# Editing an antibody Fv against a Paenibacillus integrase-domain protein

The binder covered a surface of helices and loops on a phage integrase central domain-containing protein from Paenibacillus, where lysines and acidic residues surrounded a small hydrophobic patch. All structures and effects on binding described here were computed, not measured.

Target sequence: MASYTKIKANNKQGYKWICTLEGPPDPLTGKRKQIPRRGDTQKEAFARAQAVYDQLSRGINAKKNKSLLFEDVAEEWFRVYSKGKVKKRSIITRGVEIKNLNKHFAKRKISTITHRNFQECLYQLFEQGYSFNTISGFKTTANMIFKYAIKNKYILDNPTTDSIIPVKMLTVAEIENKDQLVEEKYLENPTDILYIRSTFLQECNNL

Starting Fv: VH: QVQLQQSGAELVKPGASVKLSCKASGYIFTFRYMYWVKQRPGQGLEWIGEIYAGSGDTNFNEKFKSKATLTVDKSSSTAYMQLSSLTSEDSAVYYCTRGYSKGYWGQGTLVTVSA VL: DIQMTQSPASLSVSVGETVTITCRASENIDGSLAWYQQKQGKSPQLLVYAADSLADGVPSRFSGSGSGTQYSLKINSLQSEDFGSYYCQHYGSTPGTFGGGTKLEIK

Predicted complex (target, then binder):
């Protein structure tokens, strides 16, 4: 809501406009600060007041964004992703990867997750026996979530950027017998995939 | 609308076990932790433990490690807490909650342990 | 385990007064702190999370502040519906322990 008043001024027309906007509510107190700004026209006064309003809103959003948990942003992203033109199999895959990301990061404020934290997570998955392809999928979904967070101005930097996926160093014998390598550890087994598909479809319908 | 619907009141004998349920709706159950809280009449809140619905992994307050068992059923979006070897000290209201930044709580389940 | 020391244990105050409740954590919890209100016979309800962020639908007369190990909940201009019990909880580590509570009563 904008209000306008005229004041006497030492200019050609003898007056200026004051546009007063009620600012965004402070998230701690709920109080709204009045934003009076002057201009030679109502449009100019409004533009100046709106610029201050926008600046205050960015500061309030940055404060709120410091409190967002990874799990909150991950679910927010997943809802957006699931409504897009993506195949149901991809939705299931991202859901599985989010469940594993949340084991590591769910309770973390998303703004506190560093490159080092994410890199250590990738090494933990490697040490637990997960394959390169599985860890690569985990990183891909994390990257999508953090890019979403940057786009929405929840964070400034993407902690997944330039992270290294560890690889198993094969012996000469293992390289020469590569067709005999045993099966890889998966995030979910095939039975769990069918269950996850049913659960996600139900939850997606509720979205 | 996030909802946590808990099972009804229990009247049980000392030494028995009871299994409490908490059915979740309105959010992606497997993306979230669920934790359980005890409140004796006229007393404060005690954190019992948590379970990650996506994996079934649990963490407990040491006081409750031998008392409580936490499980989930992903297909019904339901969390369970089993309390074993009940005594009068276990008479309380038990809450499930999603906690933290959103803070949704179930309505509570009264457990009364009486001979 | 991180211990939460909440004070005072009870307050007797009049409508319109301003109240401050404090919680001290035995270790740094880096703002991972929630405040709950519990009215008699009801489930706890979230007031504040992340030390200073109001939950949806909570009146602006409630505010949280603090960092490190020291945290406060402030209630300006108390209303009749604000009487009840208040609890802090940290979630900086597991277990996420509660403070002992503060009973807020009409003088």
């Amino acid at each position: 809501m904008a209000s306008y008043t005229k004041i006497k001024a030492n200019n050609k027309q003898g007056y200026k406009w004051i546009c007063t906007l009620e600012g965004p509510p402070d998230p701690l107190t709920g109080k709204r600060k009045q934003i009076p700004r002057r201009g030679d026209t109502q449009k100019e006064a409004f533009a100046r007041a709106q610029a201050v309003y926008d600046q205050l809103s960015r500061g309030i959003n940055a404060k709120k964004n410091k409190s967002l948990l990874f799990e909150d942003v991950a679910e927010e992203w997943f809802r957006v992703y699931s409504k897009g033109k993506v195949k149901k199999r991809s939705i299931i895959t991202r859901g599985v990867e989010i469940k594993n990301l949340n084991k590591h990061f769910a309770k973390r404020k998303i703004s506190t997750i560093t490159h080092r934290n994410f890199q250590e997570c990738l090494y933990q998955l490697f040490e637990q026996g997960y394959s390169f392809n599985t860890i690569s999928g985990f990183k891909t979904t994390a990257n999508m979530i953090f890019k979403y967070a940057i786009k929405n101005k929840y964070i400034l930097d993407n902690p997944t950027t330039d992270s290294i996926i560890p690889v198993k160093m094969l012996t000469v014998a293992e390289i020469e017998n590569k067709d005999q390598l045993v099966e890889e550890k998966y995030l979910e087994n095939p039975t769990d995939i069918l269950y996850i598909r049913s659960t996600f479809l139900q939850e997606c319908n509720n979205l | 609308q996030v909802q946590l619907q808990q099972s009804g009141a229990e009247l049980v004998k000392p030494g028995a076990s009871v299994k409490l349920s908490c059915k979740a709706s309105g959010y992606i159950f497997t993306f979230r932790y669920m934790y359980w809280v005890k409140q004796r009449p006229g007393q404060g809140l005690e954190w019992i433990g948590e379970i990650y619905a996506g994996s079934g992994d649990t963490n407990f307050n040491e006081k409750f490690k031998s008392k409580a068992t936490l499980t989930v059923d992903k297909s019904s979006s339901t969390a369970y807490m089993q309390l074993s070897s009940l005594t009068s000290e276990d008479s309380a209201v038990y809450y499930c909650t999603r906690g933290y930044s959103k803070g949704y709580w179930g309505q509570g389940t009264l457990v009364t342990v009486s001979a | 385990d991180i211990q939460m020391t909440q004070s005072p244990a009870s307050l007797s105050v009049s409508v319109g007064e301003t109240v401050t409740i404090t919680c001290r954590a035995s270790e740094n919890i880096d703002g991972s702190l929630a405040w709950y209100q519990q009215k008699q016979g009801k489930s706890p309800q979230l007031l504040v999370y992340a030390a200073d962020s109001l939950a949806d639908g909570v009146p602006s007369r409630f505010s949280g502040s603090g960092s490190g190990t020291q945290y406060s909940l402030k209630i300006n201009s108390l209303q009749s519906e604000d009487f009840g019990s208040y609890y802090c909880q940290h979630y900086g580590s597991t277990p996420g322990t509660f403070g002992g509570g503060t009973k807020l009563e009409i003088k």

Numbering runs sequentially along each chain rather than by an antibody scheme. Binder residues are labelled heavy-chain or light-chain. Each round was compared with the parent sequence, the best design up to that point.

## Heavy-chain Y52R and light-chain L54F

Our model suggested that these edits hindered recognition of the target, and both were dropped. Heavy-chain Y52 had lain against target K99, N102 and K103. Arginine kept the hydrogen bond to the K99 backbone but rested only against K103, and the binder shifted. Positive charge probably suited these lysines poorly, though light-chain L54F, at the interface's edge, was not tested separately.

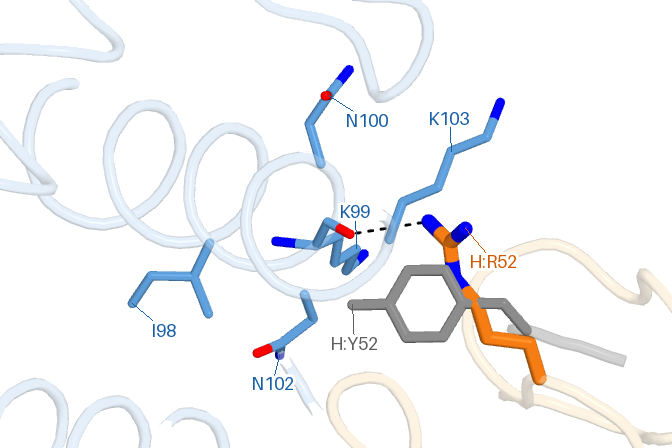
Heavy-chain Y52R, with the old side chain gray, the new one orange, and target residues including K99, N102 and K103 blue. Only one of the repeated predictions is pictured each time, with dashes for its possible hydrogen bonds; the text counts only contacts that most of the models share.

## Heavy-chain Y52H and light-chain Y49K

This pair made predicted binding much weaker and was discarded. Heavy-chain Y52 had contacted target K99, N102 and K103, while light-chain Y49 had leaned on target S67. The variant could not be placed reliably, so its contacts offered no explanation.

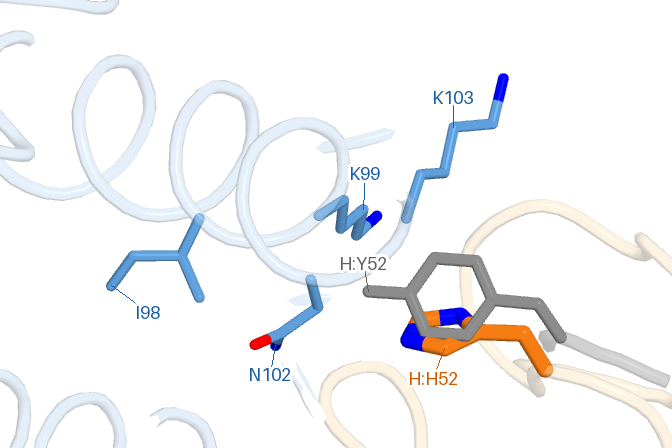
Heavy-chain Y52H beside target I98, K99, N102 and K103.

## Heavy-chain F31S

For this variant, predicted affinity fell far below that of the parent sequence, which was retained. The phenylalanine had nestled among target E75, F78, G95, I98 and K99. No dependable complex emerged with serine, which was probably too small and polar to cover this hydrophobic patch.

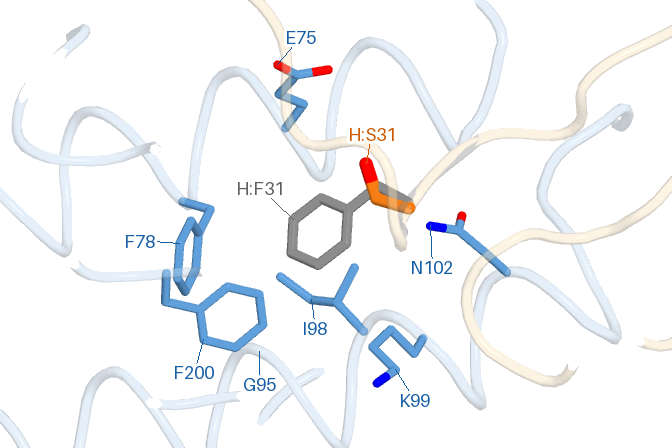
Heavy-chain F31S overlaid on the earlier pose, near target F78, G95 and I98.

## Heavy-chain Y52L

Introducing this edit decreased predicted affinity, so tyrosine stayed. Leucine still met target K103 but lost the contacts with K99 and N102, including the hydrogen bond. This suggested that hydrophobic bulk could not replace tyrosine's reach and hydroxyl group.

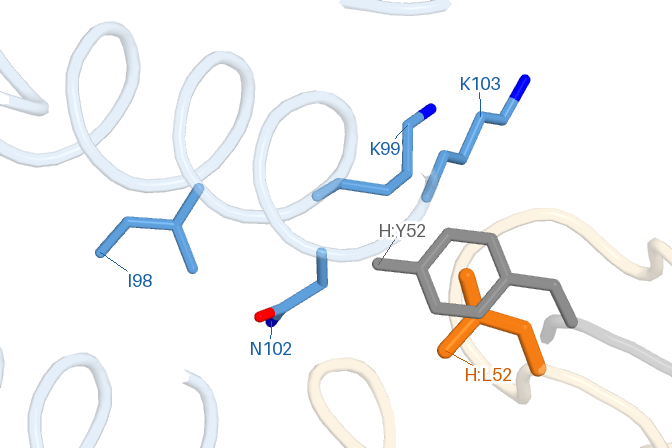
Heavy-chain Y52L with target I98, K99, N102 and K103.

## Heavy-chain F31L and Y33R

The short version for this pair: much worse predicted binding, and neither edit was kept. No trustworthy pose was found. Leucine may have underfilled the patch around target F78 and I98, or arginine may have repelled target K107, against which the tyrosine had rested.

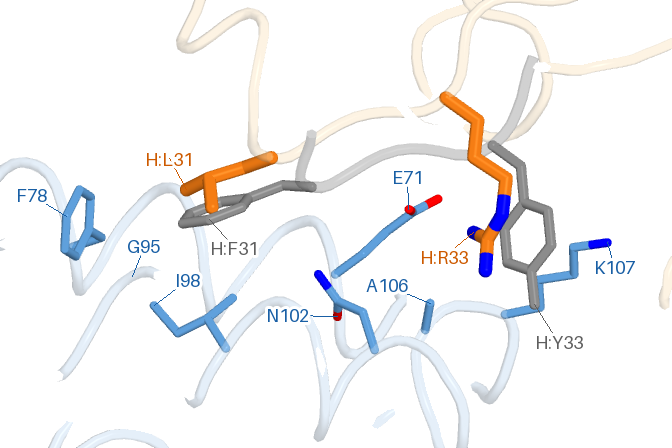
Heavy-chain F31L and Y33R near target F78, I98 and K107.

## Heavy-chain S55D

Our model suggested that this edit enhanced recognition, and it entered the parent sequence. Serine had only grazed target K103, whereas aspartate settled against it and formed a salt bridge, the likely source of the gain. Elsewhere, heavy-chain T30 reached target Y195, and heavy-chain K74 paired with target D192.

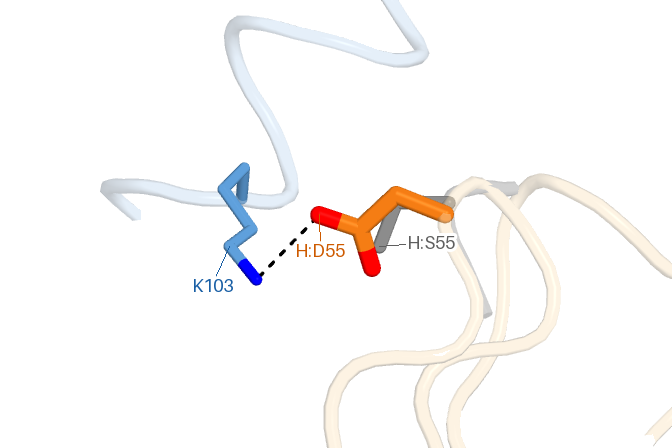
Heavy-chain S55D beside target K103.

## Heavy-chain I28T and F31L

These edits made modelled binding much weaker and were rejected. In a shifted pose, threonine added a hydrogen bond to target E75 but lost isoleucine's contacts with target F200 and E203. Leucine retained only target F78 and I98 from phenylalanine's broad footprint. The extra hydrogen bond apparently could not offset the reduced packing.

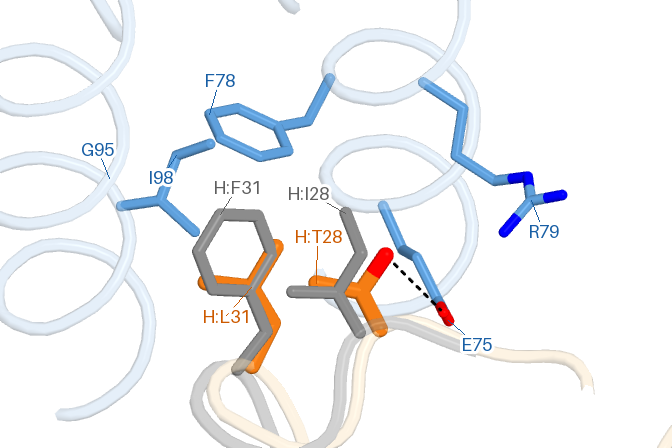
Heavy-chain I28T and F31L near target E75, F78 and I98, with the old binder overlaid on the new pose.

## Light-chain G31D and S32D

For this variant, predicted affinity rose relative to the parent sequence, and both edits were carried forward. The original residues had each just brushed target K109. Light-chain D32 now formed a salt bridge with it, while light-chain D31 remained peripheral. Salt bridges also appeared between heavy-chain K102 and target D72, and between light-chain D52 and target K66. Better charge pairing plausibly outweighed lost contacts with target Y195 and F200.

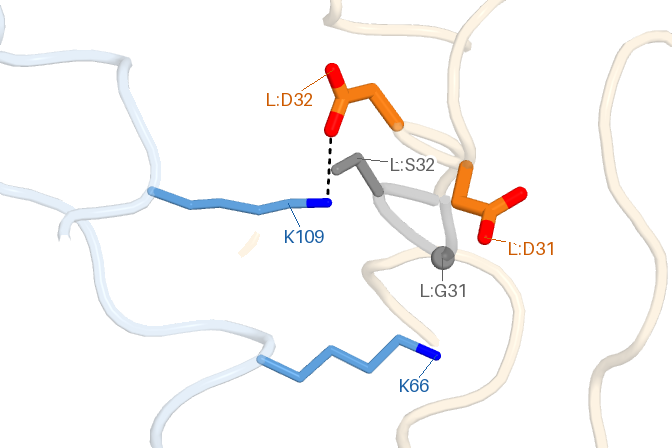
Light-chain G31D and S32D with target K66 and K109.

## Heavy-chain D57E and Y100F, light-chain G96Y

Introducing these edits increased computed affinity, and all three were adopted. None of the replaced residues had held a steady target contact in the parent sequence. Afterward, light-chain Y96 hydrogen-bonded to target K107, heavy-chain E57 skimmed target K103, and heavy-chain F100 remained unengaged. The new hydrogen bond may have helped, but the pose also moved and no edit was isolated.

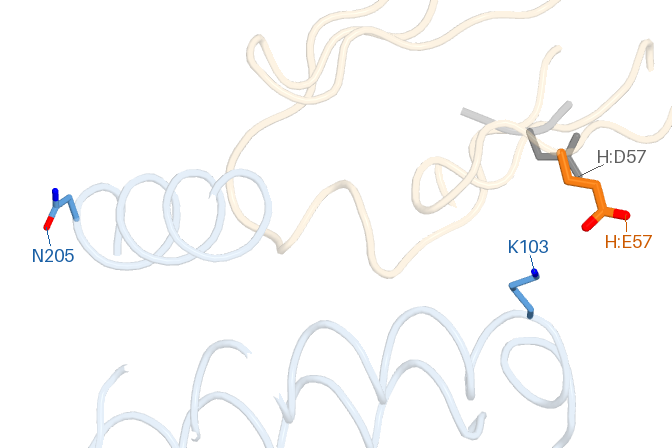
Heavy-chain D57E with target K103 and N205.

## Light-chain D32S

The short version for this reversion: worse predicted binding, so aspartate stayed. Serine gave up the salt bridge to target K109, and heavy-chain K102 lost its bridge to target D72. Gains elsewhere, including a bridge from heavy-chain E57 to target K103, did not compensate. This supported the value of an acid facing K109.

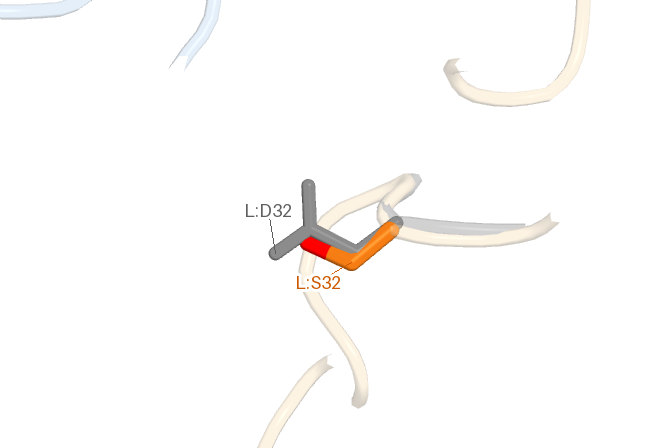
Light-chain D32S, with the old binder overlaid on the new pose and no target residue near enough to draw.

## Heavy-chain G54Q and light-chain A50Q

Our model suggested that these edits hindered recognition, and they were set aside. Where glycine had scarcely reached target K99, heavy-chain Q54 hydrogen-bonded to target K99 and E188. Light-chain Q50 kept alanine's contact with target K66, adding a backbone hydrogen bond there and a contact with target S67. These richer contacts did not explain the decline.

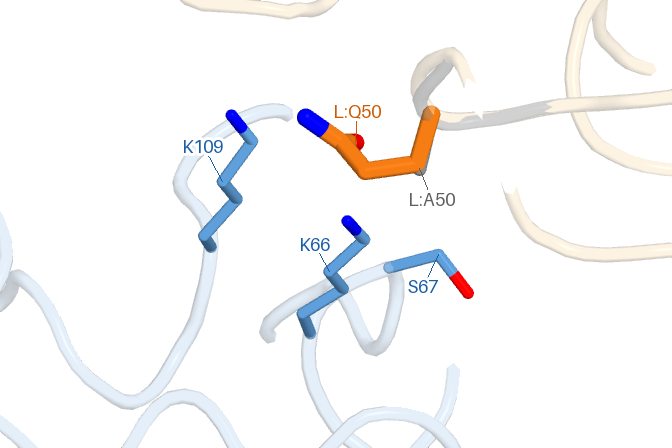
Light-chain A50Q near target K66, S67 and K109, with the old binder overlaid on the new pose.

## Heavy-chain I28D and Y52N, light-chain Y96L

Together these made predicted binding much weaker, and none was kept. The complex was too uncertain to interpret. Heavy-chain I28 had lain against target E75 and F78, a plausibly hostile setting for aspartate. The other edits removed tyrosines that had hydrogen-bonded to target K99 and K107.

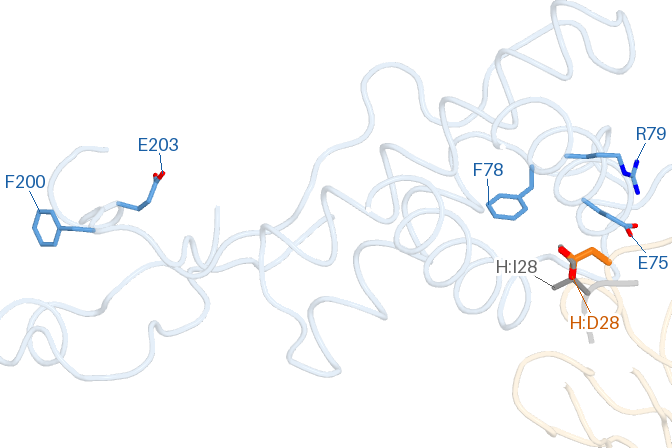
Heavy-chain I28D near target E75, F78 and E203.

## Heavy-chain F31E and Y52F, light-chain S53P

For this variant, modelled affinity fell steeply, leaving the parent sequence unchanged. Without a reliable pose, the causes remained conjecture. Glutamate put charge where a ring had covered target F78 and I98, heavy-chain F52 lacked tyrosine's hydroxyl, and proline may have distorted a loop near target K66.

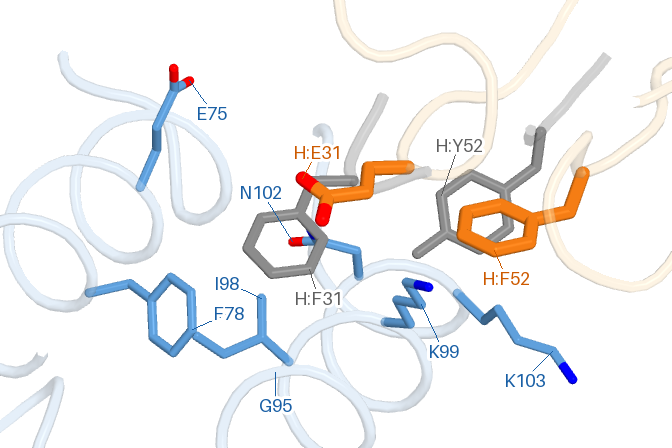
Heavy-chain F31E and Y52F near target F78, I98, K99 and K103.

## Heavy-chain I28H and Y52H, light-chain D31E

Introducing these edits greatly decreased predicted affinity, and they were discarded. No credible binding arrangement emerged. The histidines may have been poor substitutes for isoleucine against target F78 and tyrosine against target K99. Light-chain D31 had made only glancing contact with target K66, but its part could not be separated.

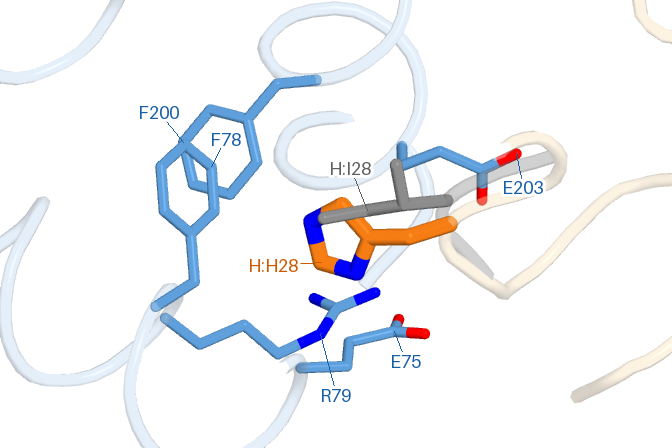
Heavy-chain I28H overlaid on the earlier pose, near target E75, F78 and R79.

## Heavy-chain D55S and light-chain D31G

The short version for these reversions: much worse predicted binding, so both aspartates stayed. Serine lost the salt bridge to target K103, and glycine lost a faint contact with target K66. The binder shifted, and heavy-chain K102 no longer paired with target D72. This fitted the earlier gain from heavy-chain S55D, although the light-chain charge may also have mattered.

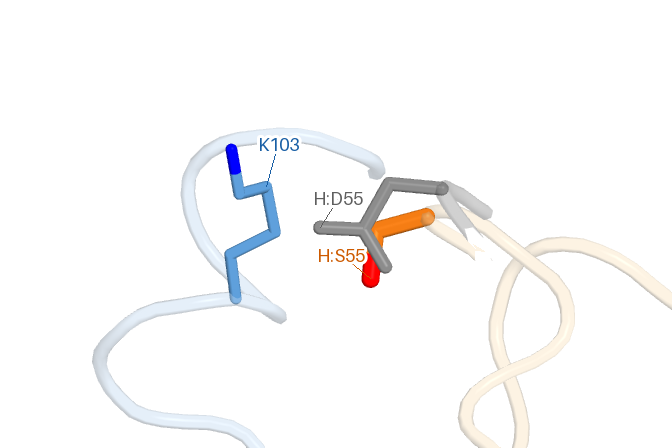
Heavy-chain D55S beside target K103, with the old binder overlaid on the new pose.

## Heavy-chain G26P, I28M and E50S

Our model suggested that these edits severely hindered recognition, and none was adopted. The variant's placement was uncertain. Serine could not preserve glutamate's salt bridge to target K107, while proline and methionine may have disturbed the loop facing target E75, F78 and R79.

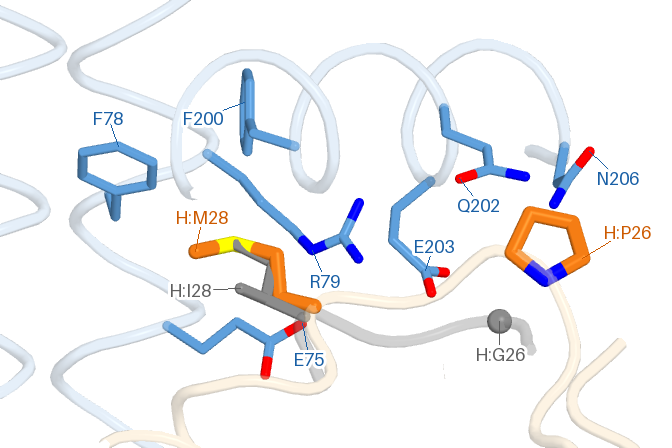
Heavy-chain G26P and I28M overlaid on the earlier pose, near target E75, F78, R79 and E203.

## The resulting design

The best design, reached in round 9, carried heavy-chain S55D, D57E and Y100F with light-chain G31D, S32D and G96Y. Its predicted binding was far better than the starting Fv's, and its interface was modelled with confidence.

Final Fv: VH: QVQLQQSGAELVKPGASVKLSCKASGYIFTFRYMYWVKQRPGQGLEWIGEIYAGDGETNFNEKFKSKATLTVDKSSSTAYMQLSSLTSEDSAVYYCTRGFSKGYWGQGTLVTVSA VL: DIQMTQSPASLSVSVGETVTITCRASENIDDDLAWYQQKQGKSPQLLVYAADSLADGVPSRFSGSGSGTQYSLKINSLQSEDFGSYYCQHYGSTPYTFGGGTKLEIK

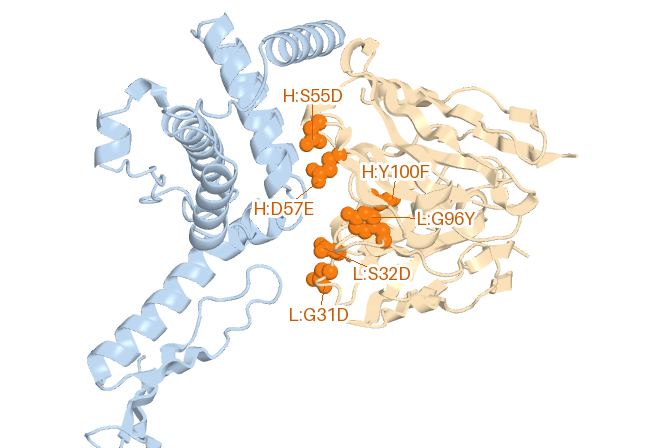
The final complex, with the target pale blue, the binder pale orange, and side chains differing from the start as orange spheres.

## What this target wanted from a binder

The predictions favored aromatic anchors: phenylalanine at heavy-chain 31 over target F78, G95 and I98, and tyrosine at heavy-chain 52 along target K99, N102 and K103. Isoleucine at heavy-chain 28 and a hydrogen-bonding tyrosine at light-chain 96 also appeared useful, though neither was tested alone.

Around these anchors, the predictions favored complementary charge. The clearest cases were aspartates at heavy-chain 55 and light-chain 32, facing target K103 and K109. Heavy-chain E50 and light-chain D52 likewise paired with target K107 and K66, while heavy-chain R32 and K102 served the target's acidic cluster of E71, D72 and E75.

The predictions argued against shrinking the anchors or removing the acids that faced lysines and, more tentatively, against adding positive charge near those lysines. Extra hydrogen bonds alone did not guarantee better modelled binding.